# Fitting a Helical Minibinder to an Exonuclease Subunit

A tyrosine, the only one in its chain, sits among the hydrophobic and charged side chains of a helical site on the exodeoxyribonuclease 7 small subunit from Alphaproteobacteria. This protein was the target for a 67-residue, two-helix minibinder.

Target sequence: MAAADTLPPEIAELSFEDALKQLEQIVRKLESGEARLEEAIEDYERGALLRRHCERKLAEAKAKVERIVLGGDGRPAGLEPVDPE

Starting binder: PDLLEKLEVLAKEADEVIKEIEEAAEKAFAGDREGAKLLAKLLREEIRYFYKFKQLEKEFKAKEASQ

Predicted starting complex, target first:
């Protein structure tokens, strides 16, 4: 259930850095052993959403890099300049 | 080109860790003590990959601004 397609607004609004800070806090709780099982499950599920948000941000950044770098080379993965339409 | 290559390597490594994290989480929530330790370790490694991605993005923006 936690791997929903759409992110909760409270997570989707986070910057990449803020999402990482929250994820780091979750990891610290898991490392310390302070979290009870129910809290650990909820924290892990929230962490999965945070990781998905971070991955989306990085995919966007990677795409920008690919367009600038490969725009001169013209070899993006899976996309060919088929039609100059 | 060196930046794009670094991003691809990091993305691939992060994907590998994600699979291990899911397996470790299942063990941890079933009460497996070693699974819980592995889960925390892998999550820390994933965080490190995300910080590396962010640093590469900053380097790219700096180069873009200097164009």
């Amino acid at each position: 259930m936690a791997a929903a397609d759409t992110l909760p607004p409270e997570i989707a609004e986070l910057s990449f850095e803020d999402a990482l800070k929250q994820l780091e806090q979750i990891v610290r709780k898991l490392e310390s052993g302070e979290a009870r099982l129910e809290e650990a499950i909820e924290d892990y599920e929230r962490g999965a959403l945070l990781r998905r948000h971070c991955e989306r941000k990085l995919a966007e950044a990677k795409a920008k890099v690919e367009r600038i770098v490969l725009g001169g080379d013209g070899r993006p993965a899976g996309l060919e300049p088929v039609d100059p339409e | 080109p060196d930046l794009l290559e670094k991003l691809e390597v990091l993305a691939k490594e992060a994907d590998e860790v994600i699979k291990e994290i899911e397996e470790a989480a299942e063990k941890a929530f079933a009460g497996d003590r070693e699974g819980a330790k592995l889960l925390a370790k892998l999550l820390r490694e994933e965080i490190r990959y995300f910080y590396k991605f962010k640093q590469l993005e900053k380097e790219f923006k700096a180069k873009e601004a200097s164009q």

All structures were computed models, and the binding outcomes were predicted from them rather than measured. Each step changed the baseline, meaning the best binder so far, and only improvements were carried forward.

## Step 1. Position 18

The binder received serine in place of Ile18, which had only grazed target Glu55. For this binder, the change was predicted to help binding, and it was kept. Ser18 formed a hydrogen bond with target Arg51, against which binder Ile21 now also rested. A small hydroxyl group probably suited this charged patch better than a hydrocarbon branch.

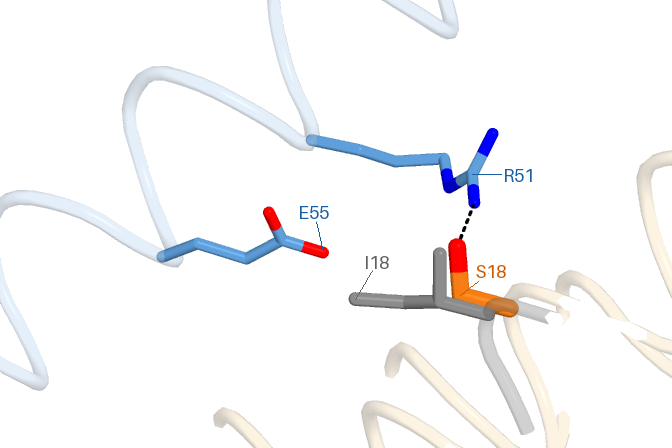
Serine (orange) in place of Ile18 (gray), with target Arg51 and Glu55 (blue). Each close-up shows one of several predicted models, with close polar atoms joined by dashes; the text goes by what most predictions agree on, which may be fewer bonds.

## Step 2. Position 21

Next came phenylalanine in place of Ile21, which lay against target Tyr44 and Arg51. Given this change, the variant was expected to fall short of the baseline in binding. The ring touched target Ala48 and Arg51, but neither it nor binder Ala25 retained Tyr44. Despite new contacts elsewhere, its bulk may have disturbed the fit around the tyrosine.

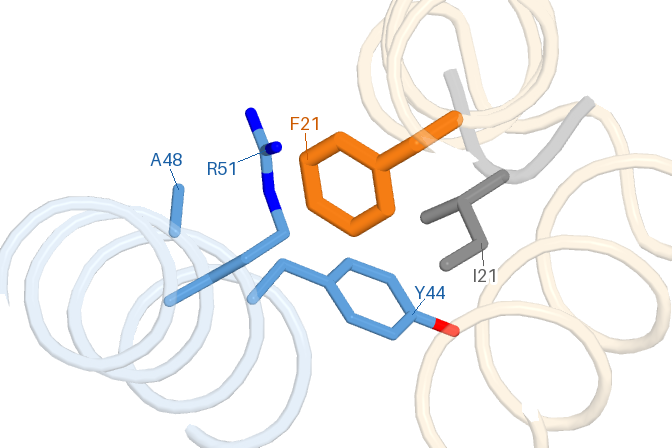
Phenylalanine in place of Ile21, with target Tyr44, Ala48 and Arg51.

## Step 3. Position 57

This step put lysine in place of Glu57, which had brushed target Ala61. Applied to this binder, the change was predicted to benefit binding, and it joined the baseline. The lysine formed a salt bridge with target Glu17, while binder Arg44 gained one with target Glu24. Charge complementarity was the likely reason.

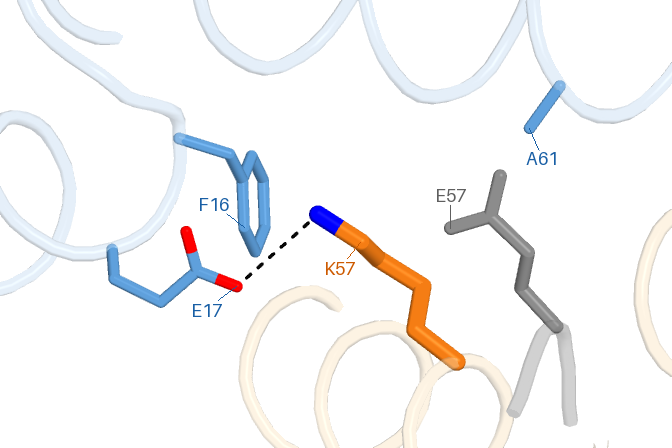
Lysine in place of Glu57, with target Phe16, Glu17 and Ala61.

## Step 4. Positions 51, 54 and 57

The variant carried phenylalanine in place of Tyr51, valine in place of Lys54 and phenylalanine in place of Lys57. The tyrosine had touched target Leu20 and hydrogen-bonded to Glu24; both lysines had met target Glu17, and Lys54 also Phe16. If these changes went ahead, the baseline was predicted to be much the better binder. No reliable binding arrangement emerged, perhaps because three polar partners for the target's glutamates had gone at once.

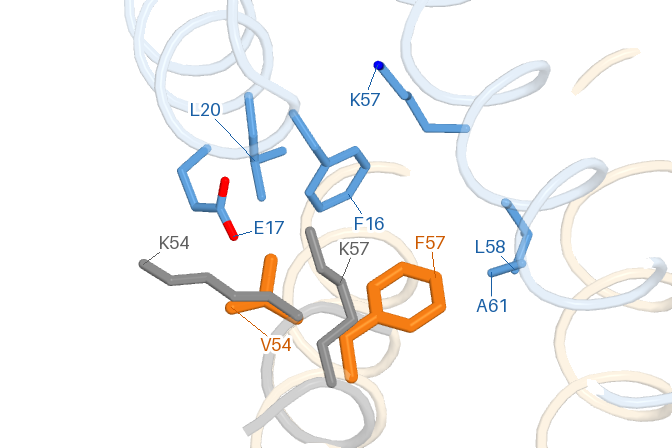
Phenylalanine in place of binder Lys57 and valine in place of Lys54, overlaid on the earlier pose near target Phe16 and Glu17.

## Step 5. Positions 4, 39 and 40

The changes were tyrosine in place of Leu4, valine in place of Leu39 and glycine in place of Ala40. On the target, the first leucine had touched Val65, Glu66 and Val69, the second Tyr44, and the alanine Glu31. The prediction classed this mutant as affinity-reducing. Tyr4 met target Lys62 and Glu66 but neither valine, Val39 kept its partner, and Gly40 made little contact. Poorer hydrophobic packing or glycine's low helix propensity could have been responsible.

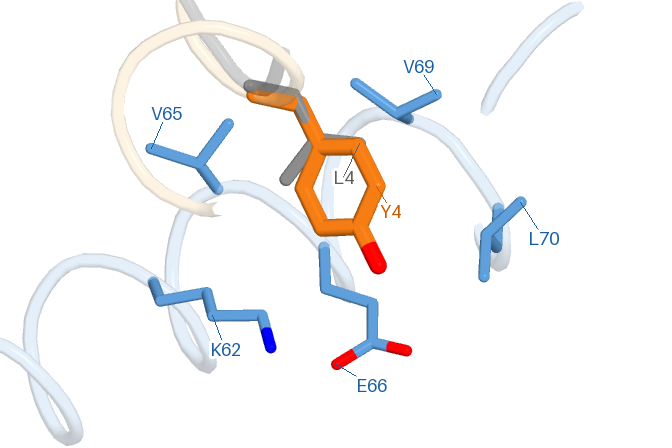
Tyrosine in place of Leu4, with target Lys62, Val65, Glu66 and Val69.

## Step 6. Positions 3, 8 and 50

This step combined tyrosine in place of Leu3, valine in place of Glu8 and tyrosine in place of Phe50. Their respective target partners had been Val65, Lys62 and a pocket of Phe16, Leu20, Leu23, Cys54 and Glu55. For this binder, the combination was predicted to hinder binding. Most contacts survived, although Tyr50 lost Glu55. Placing a hydroxyl in a largely nonpolar pocket may have been costly, but that change was not isolated.

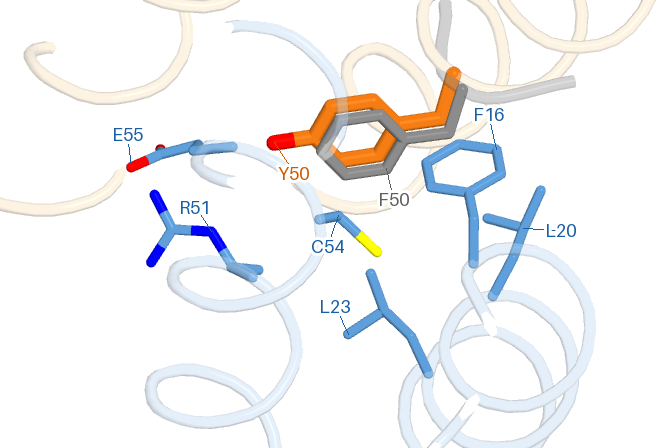
Tyrosine in place of Phe50, with target Phe16, Leu20, Leu23 and Cys54.

## Step 7. Positions 18 and 54

Threonine in place of Ser18 accompanied methionine in place of Lys54. In the baseline, the serine hydrogen-bonded to target Arg51 and Glu55, and the lysine lay against target Phe16 and Glu17. Given both changes, the variant was expected to bind less well. Thr18 kept only the Glu55 bond, while Met54 retained its neighbors but offered Glu17 no positive charge. Either loss could have mattered.

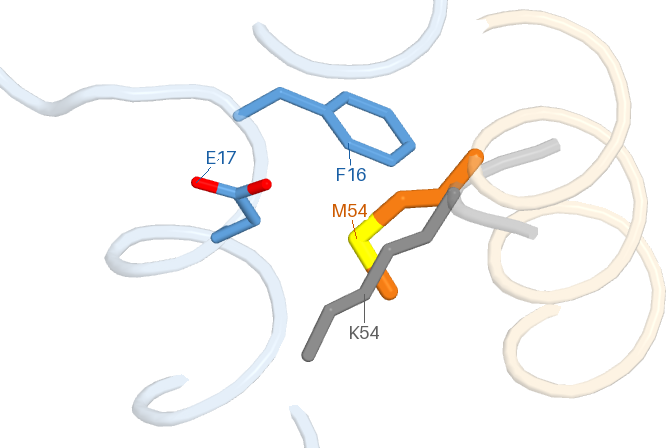
Methionine in place of Lys54, with target Phe16 and Glu17.

## Step 8. Position 7

The binder received aspartate in place of Leu7, which rested on target Lys62 and Val65. Applied here, the change was predicted to be highly detrimental to binding. The binder could not be placed with confidence. Aspartate presumably removed hydrophobic packing while adding a charge that was costly to bury.

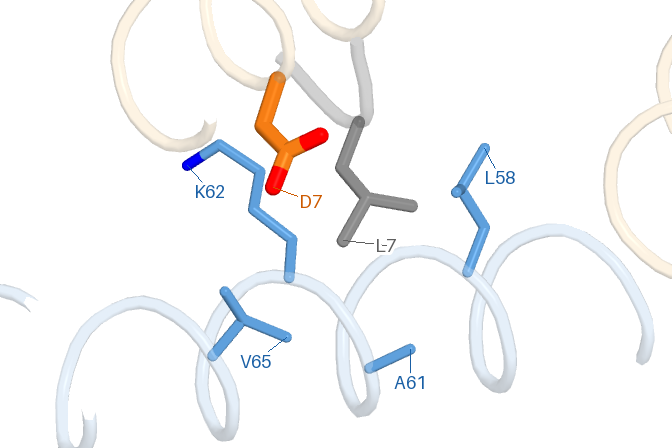
Aspartate in place of Leu7, overlaid on the earlier pose near target Lys62 and Val65.

## Step 9. Positions 18 and 29

This variant had asparagine in place of Ser18, the partner of target Arg51 and Glu55, and leucine in place of Phe29, which spanned target Leu37, Ala40, Ile41 and Tyr44. If both were adopted, the baseline was expected to remain the better binder. Asn18 preserved both hydrogen bonds, but Leu29 reached only Tyr44. The missing ring was the likelier cause, although neither change was tested alone.

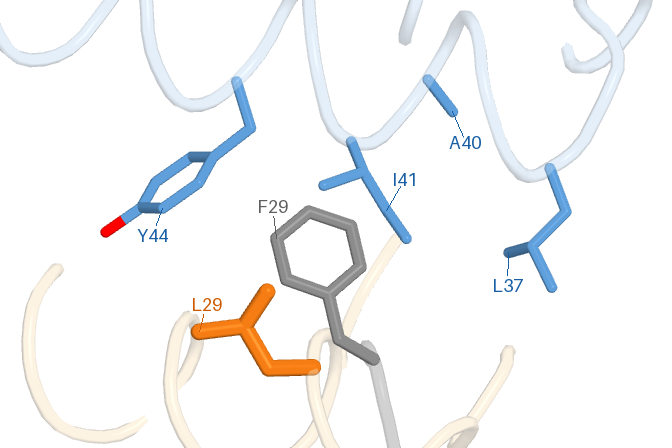
Leucine in place of Phe29, with target Leu37, Ala40, Ile41 and Tyr44.

## Step 10. Positions 3 and 14

Isoleucine in place of Leu3 came with tyrosine in place of Ala14. The leucine had touched target Val65, and the alanine had scarcely reached target Glu55 and Leu58. The computed classification was affinity-reducing. Ile3 kept its contact and Tyr14 hydrogen-bonded to Glu55, but binder Glu8 and Ala11 lost target Lys62 and Leu58, respectively. The large ring may have displaced its neighbors.

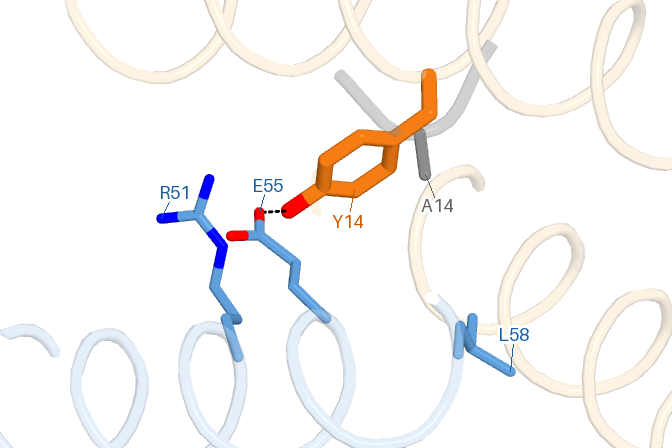
Tyrosine in place of Ala14, with target Arg51, Glu55 and Leu58.

## Step 11. Position 40

This step put leucine in place of binder Ala40, which sat against target Glu31. For this binder, the change was predicted to hinder binding severely. Leu40 added target Leu30, yet binder Ile21 lost target Tyr44, and binder Phe29 lost target Leu37 and Ala40. The longer side chain probably acted as a wedge between closely set helices.

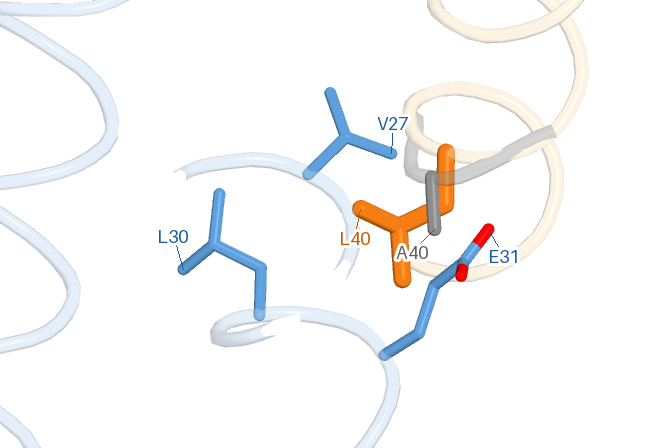
Leucine in place of binder Ala40, with target Val27, Leu30 and Glu31.

## Step 12. Position 25

Next came tryptophan in place of Ala25, a neighbor of target Tyr44. Given this change, the variant was expected to trail the baseline in binding. Trp25 still touched the tyrosine, but binder Phe29 lost target Leu37 and Ala40. This suggested that a small residue here let Phe29 settle fully.

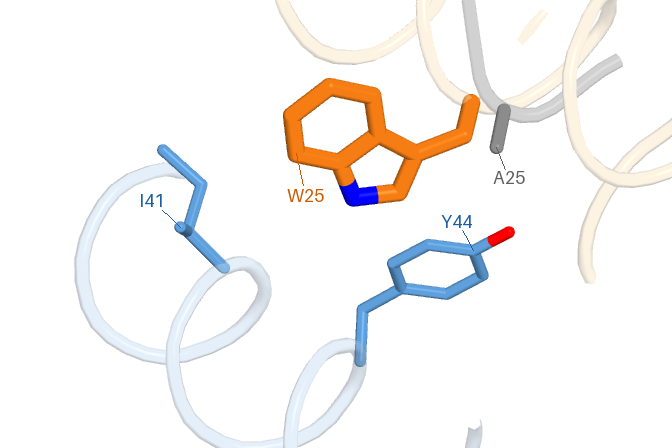
Tryptophan in place of Ala25, with target Ile41 and Tyr44.

## Step 13. Positions 8 and 53

Glutamine in place of Glu8 accompanied aspartate in place of Phe53. The glutamate had touched target Lys62 near the like-charged Glu66, and the ring had covered target Phe16, Lys57, Leu58 and Ala61. Applied together, the changes were predicted to be very detrimental to binding. The model gave no dependable complex. Trading a large nonpolar contact for a carboxylate probably outweighed any relief of repulsion at position 8.

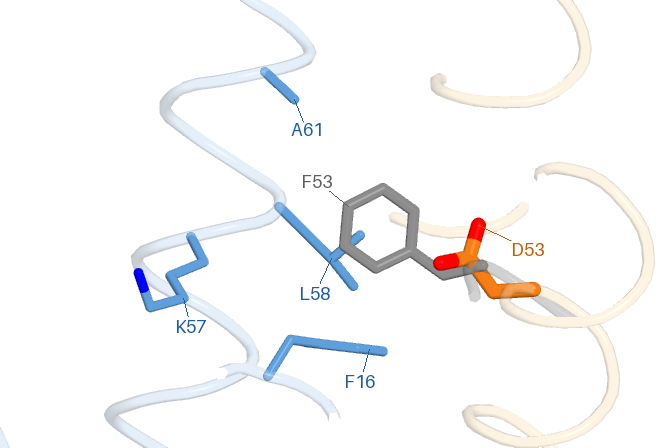
Aspartate in place of Phe53, with target Phe16, Lys57, Leu58 and Ala61.

## Step 14. Positions 11, 51 and 53

The variant had tyrosine in place of Ala11, aspartate in place of Tyr51 and isoleucine in place of Phe53. On the target, the alanine had met Leu58, the tyrosine Leu20 and Glu24, and the phenylalanine the patch just described. If these changes went ahead, the baseline was predicted to bind far better. Tyr11 hydrogen-bonded to the Leu58 backbone, but Asp51 lost the Glu24 bond and Ile53 held only Leu58. The losses on the second helix plausibly dominated.

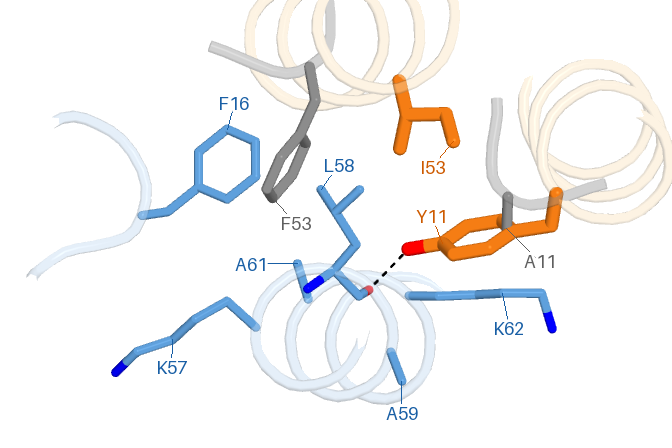
Isoleucine in place of Phe53 and tyrosine in place of Ala11, with target Phe16, Leu58 and Lys62.

## Step 15. Positions 2 and 43

This step paired threonine in place of Asp2, a loop residue without a lasting target contact, with methionine in place of Leu43, which touched target Val27. The prediction classed the mutant as strongly affinity-enhancing, and both changes entered the baseline. Thr2 remained unengaged, while Met43 reached target Val27, Leu30 and Tyr44. Its flexible chain may have filled the space better, although a contribution from Thr2 could not be excluded.

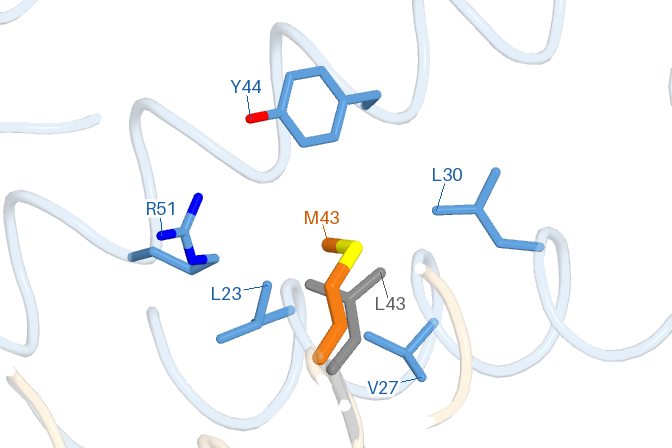
Methionine in place of Leu43, with target Val27, Leu30 and Tyr44.

## Step 16. Position 50

The binder received isoleucine in place of Phe50, which occupied the pocket of target Phe16, Leu20, Leu23, Cys54 and Glu55. For this binder, the change was predicted to hinder binding greatly. Its placement on the target became uncertain. Hydrophobicity alone seemed insufficient, perhaps because a shorter, branched chain could not fill the ring's space.

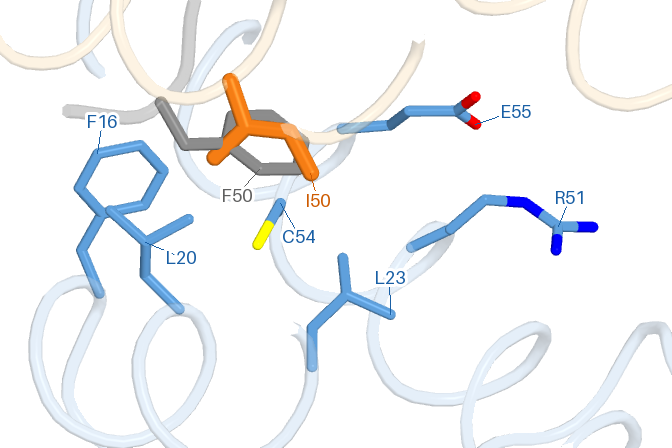
Isoleucine in place of Phe50, with target Phe16, Leu20, Leu23 and Cys54.

## Step 17. Positions 21 and 29

Leucine in place of Ile21 came with serine in place of Phe29. Both old residues had touched target Tyr44, the first also Arg51 and the second Leu37, Ala40 and Ile41. Given these changes, binding was expected to fall far short of the baseline. Leu21 kept only Arg51, and Ser29 had no stable partner. Uncovering the hydrophobic patch around Tyr44 was the likely cost.

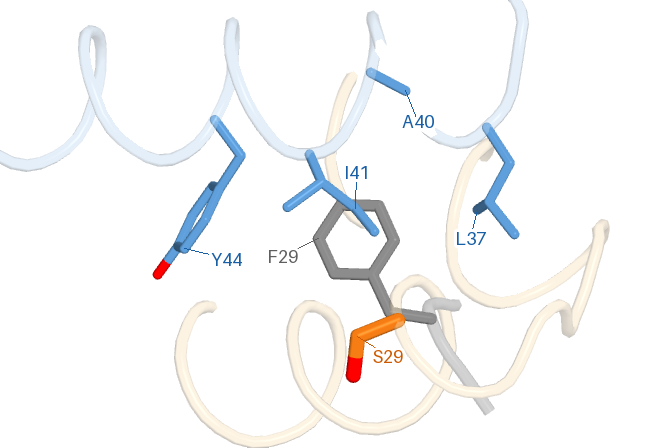
Serine in place of Phe29, with target Leu37, Ala40, Ile41 and Tyr44.

## Step 18. Positions 14, 60 and 63

The changes were valine in place of Ala14, leucine in place of Phe60 and leucine in place of Lys63. The alanine had grazed target Glu55 and Leu58, and the others lacked persistent contacts. Applied to this binder, the set was predicted to benefit binding, and it was kept. Val14 nestled against Glu55 and Leu58, Leu60 against target Ala61 and Lys64, and Leu63 against target Val65 and Ile68. Together they probably extended the hydrophobic seam, though their separate shares were unknown.

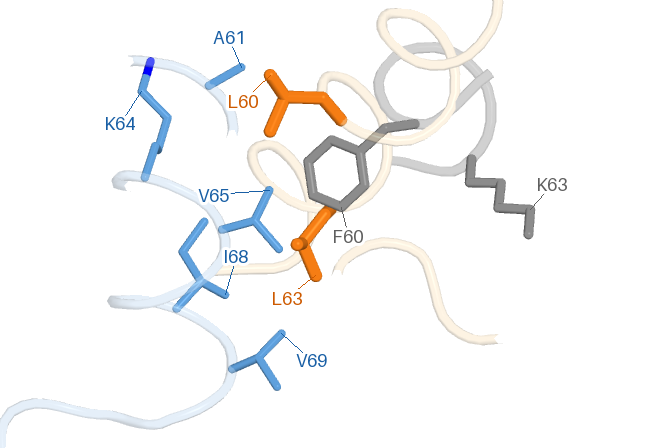
Leucines in place of Phe60 and Lys63, with the old binder overlaid on the new pose near target Ala61, Lys64, Val65 and Ile68.

## What the target wants from a binder

The best design came from step 18 and was predicted to bind far better than the start. It carried Thr2, Val14, Ser18, Met43, Lys57, Leu60 and Leu63.

Final binder: PTLLEKLEVLAKEVDEVSKEIEEAAEKAFAGDREGAKLLAKLMREEIRYFYKFKQLKKELKALEASQ

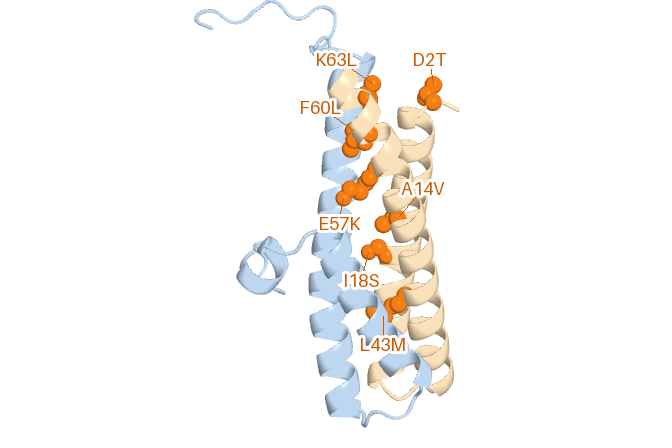
The final complex, with the target pale blue, the binder pale orange and side chains that differ from the start as orange spheres.

The predictions favored three phenylalanine anchors on the binder: position 29 beside target Tyr44, position 50 among target Phe16, Leu20 and Leu23, and position 53 over target Leu58. Around them, they favored aliphatic side chains at 7 and 21 and, on evidence from combined changes, methionine at 43, valine at 14 and leucines at 60 and 63. The preferred polar partners were serine at 18 for target Arg51 and Glu55, lysine at 57 for target Glu17 and, less certainly, tyrosine at 51 for target Glu24.

The predictions disfavored bulky replacements at binder positions 21, 25 and 40, aspartate at hydrophobic contacts, and smaller anchors. A new contact seemed useful chiefly when the surrounding packing stayed intact.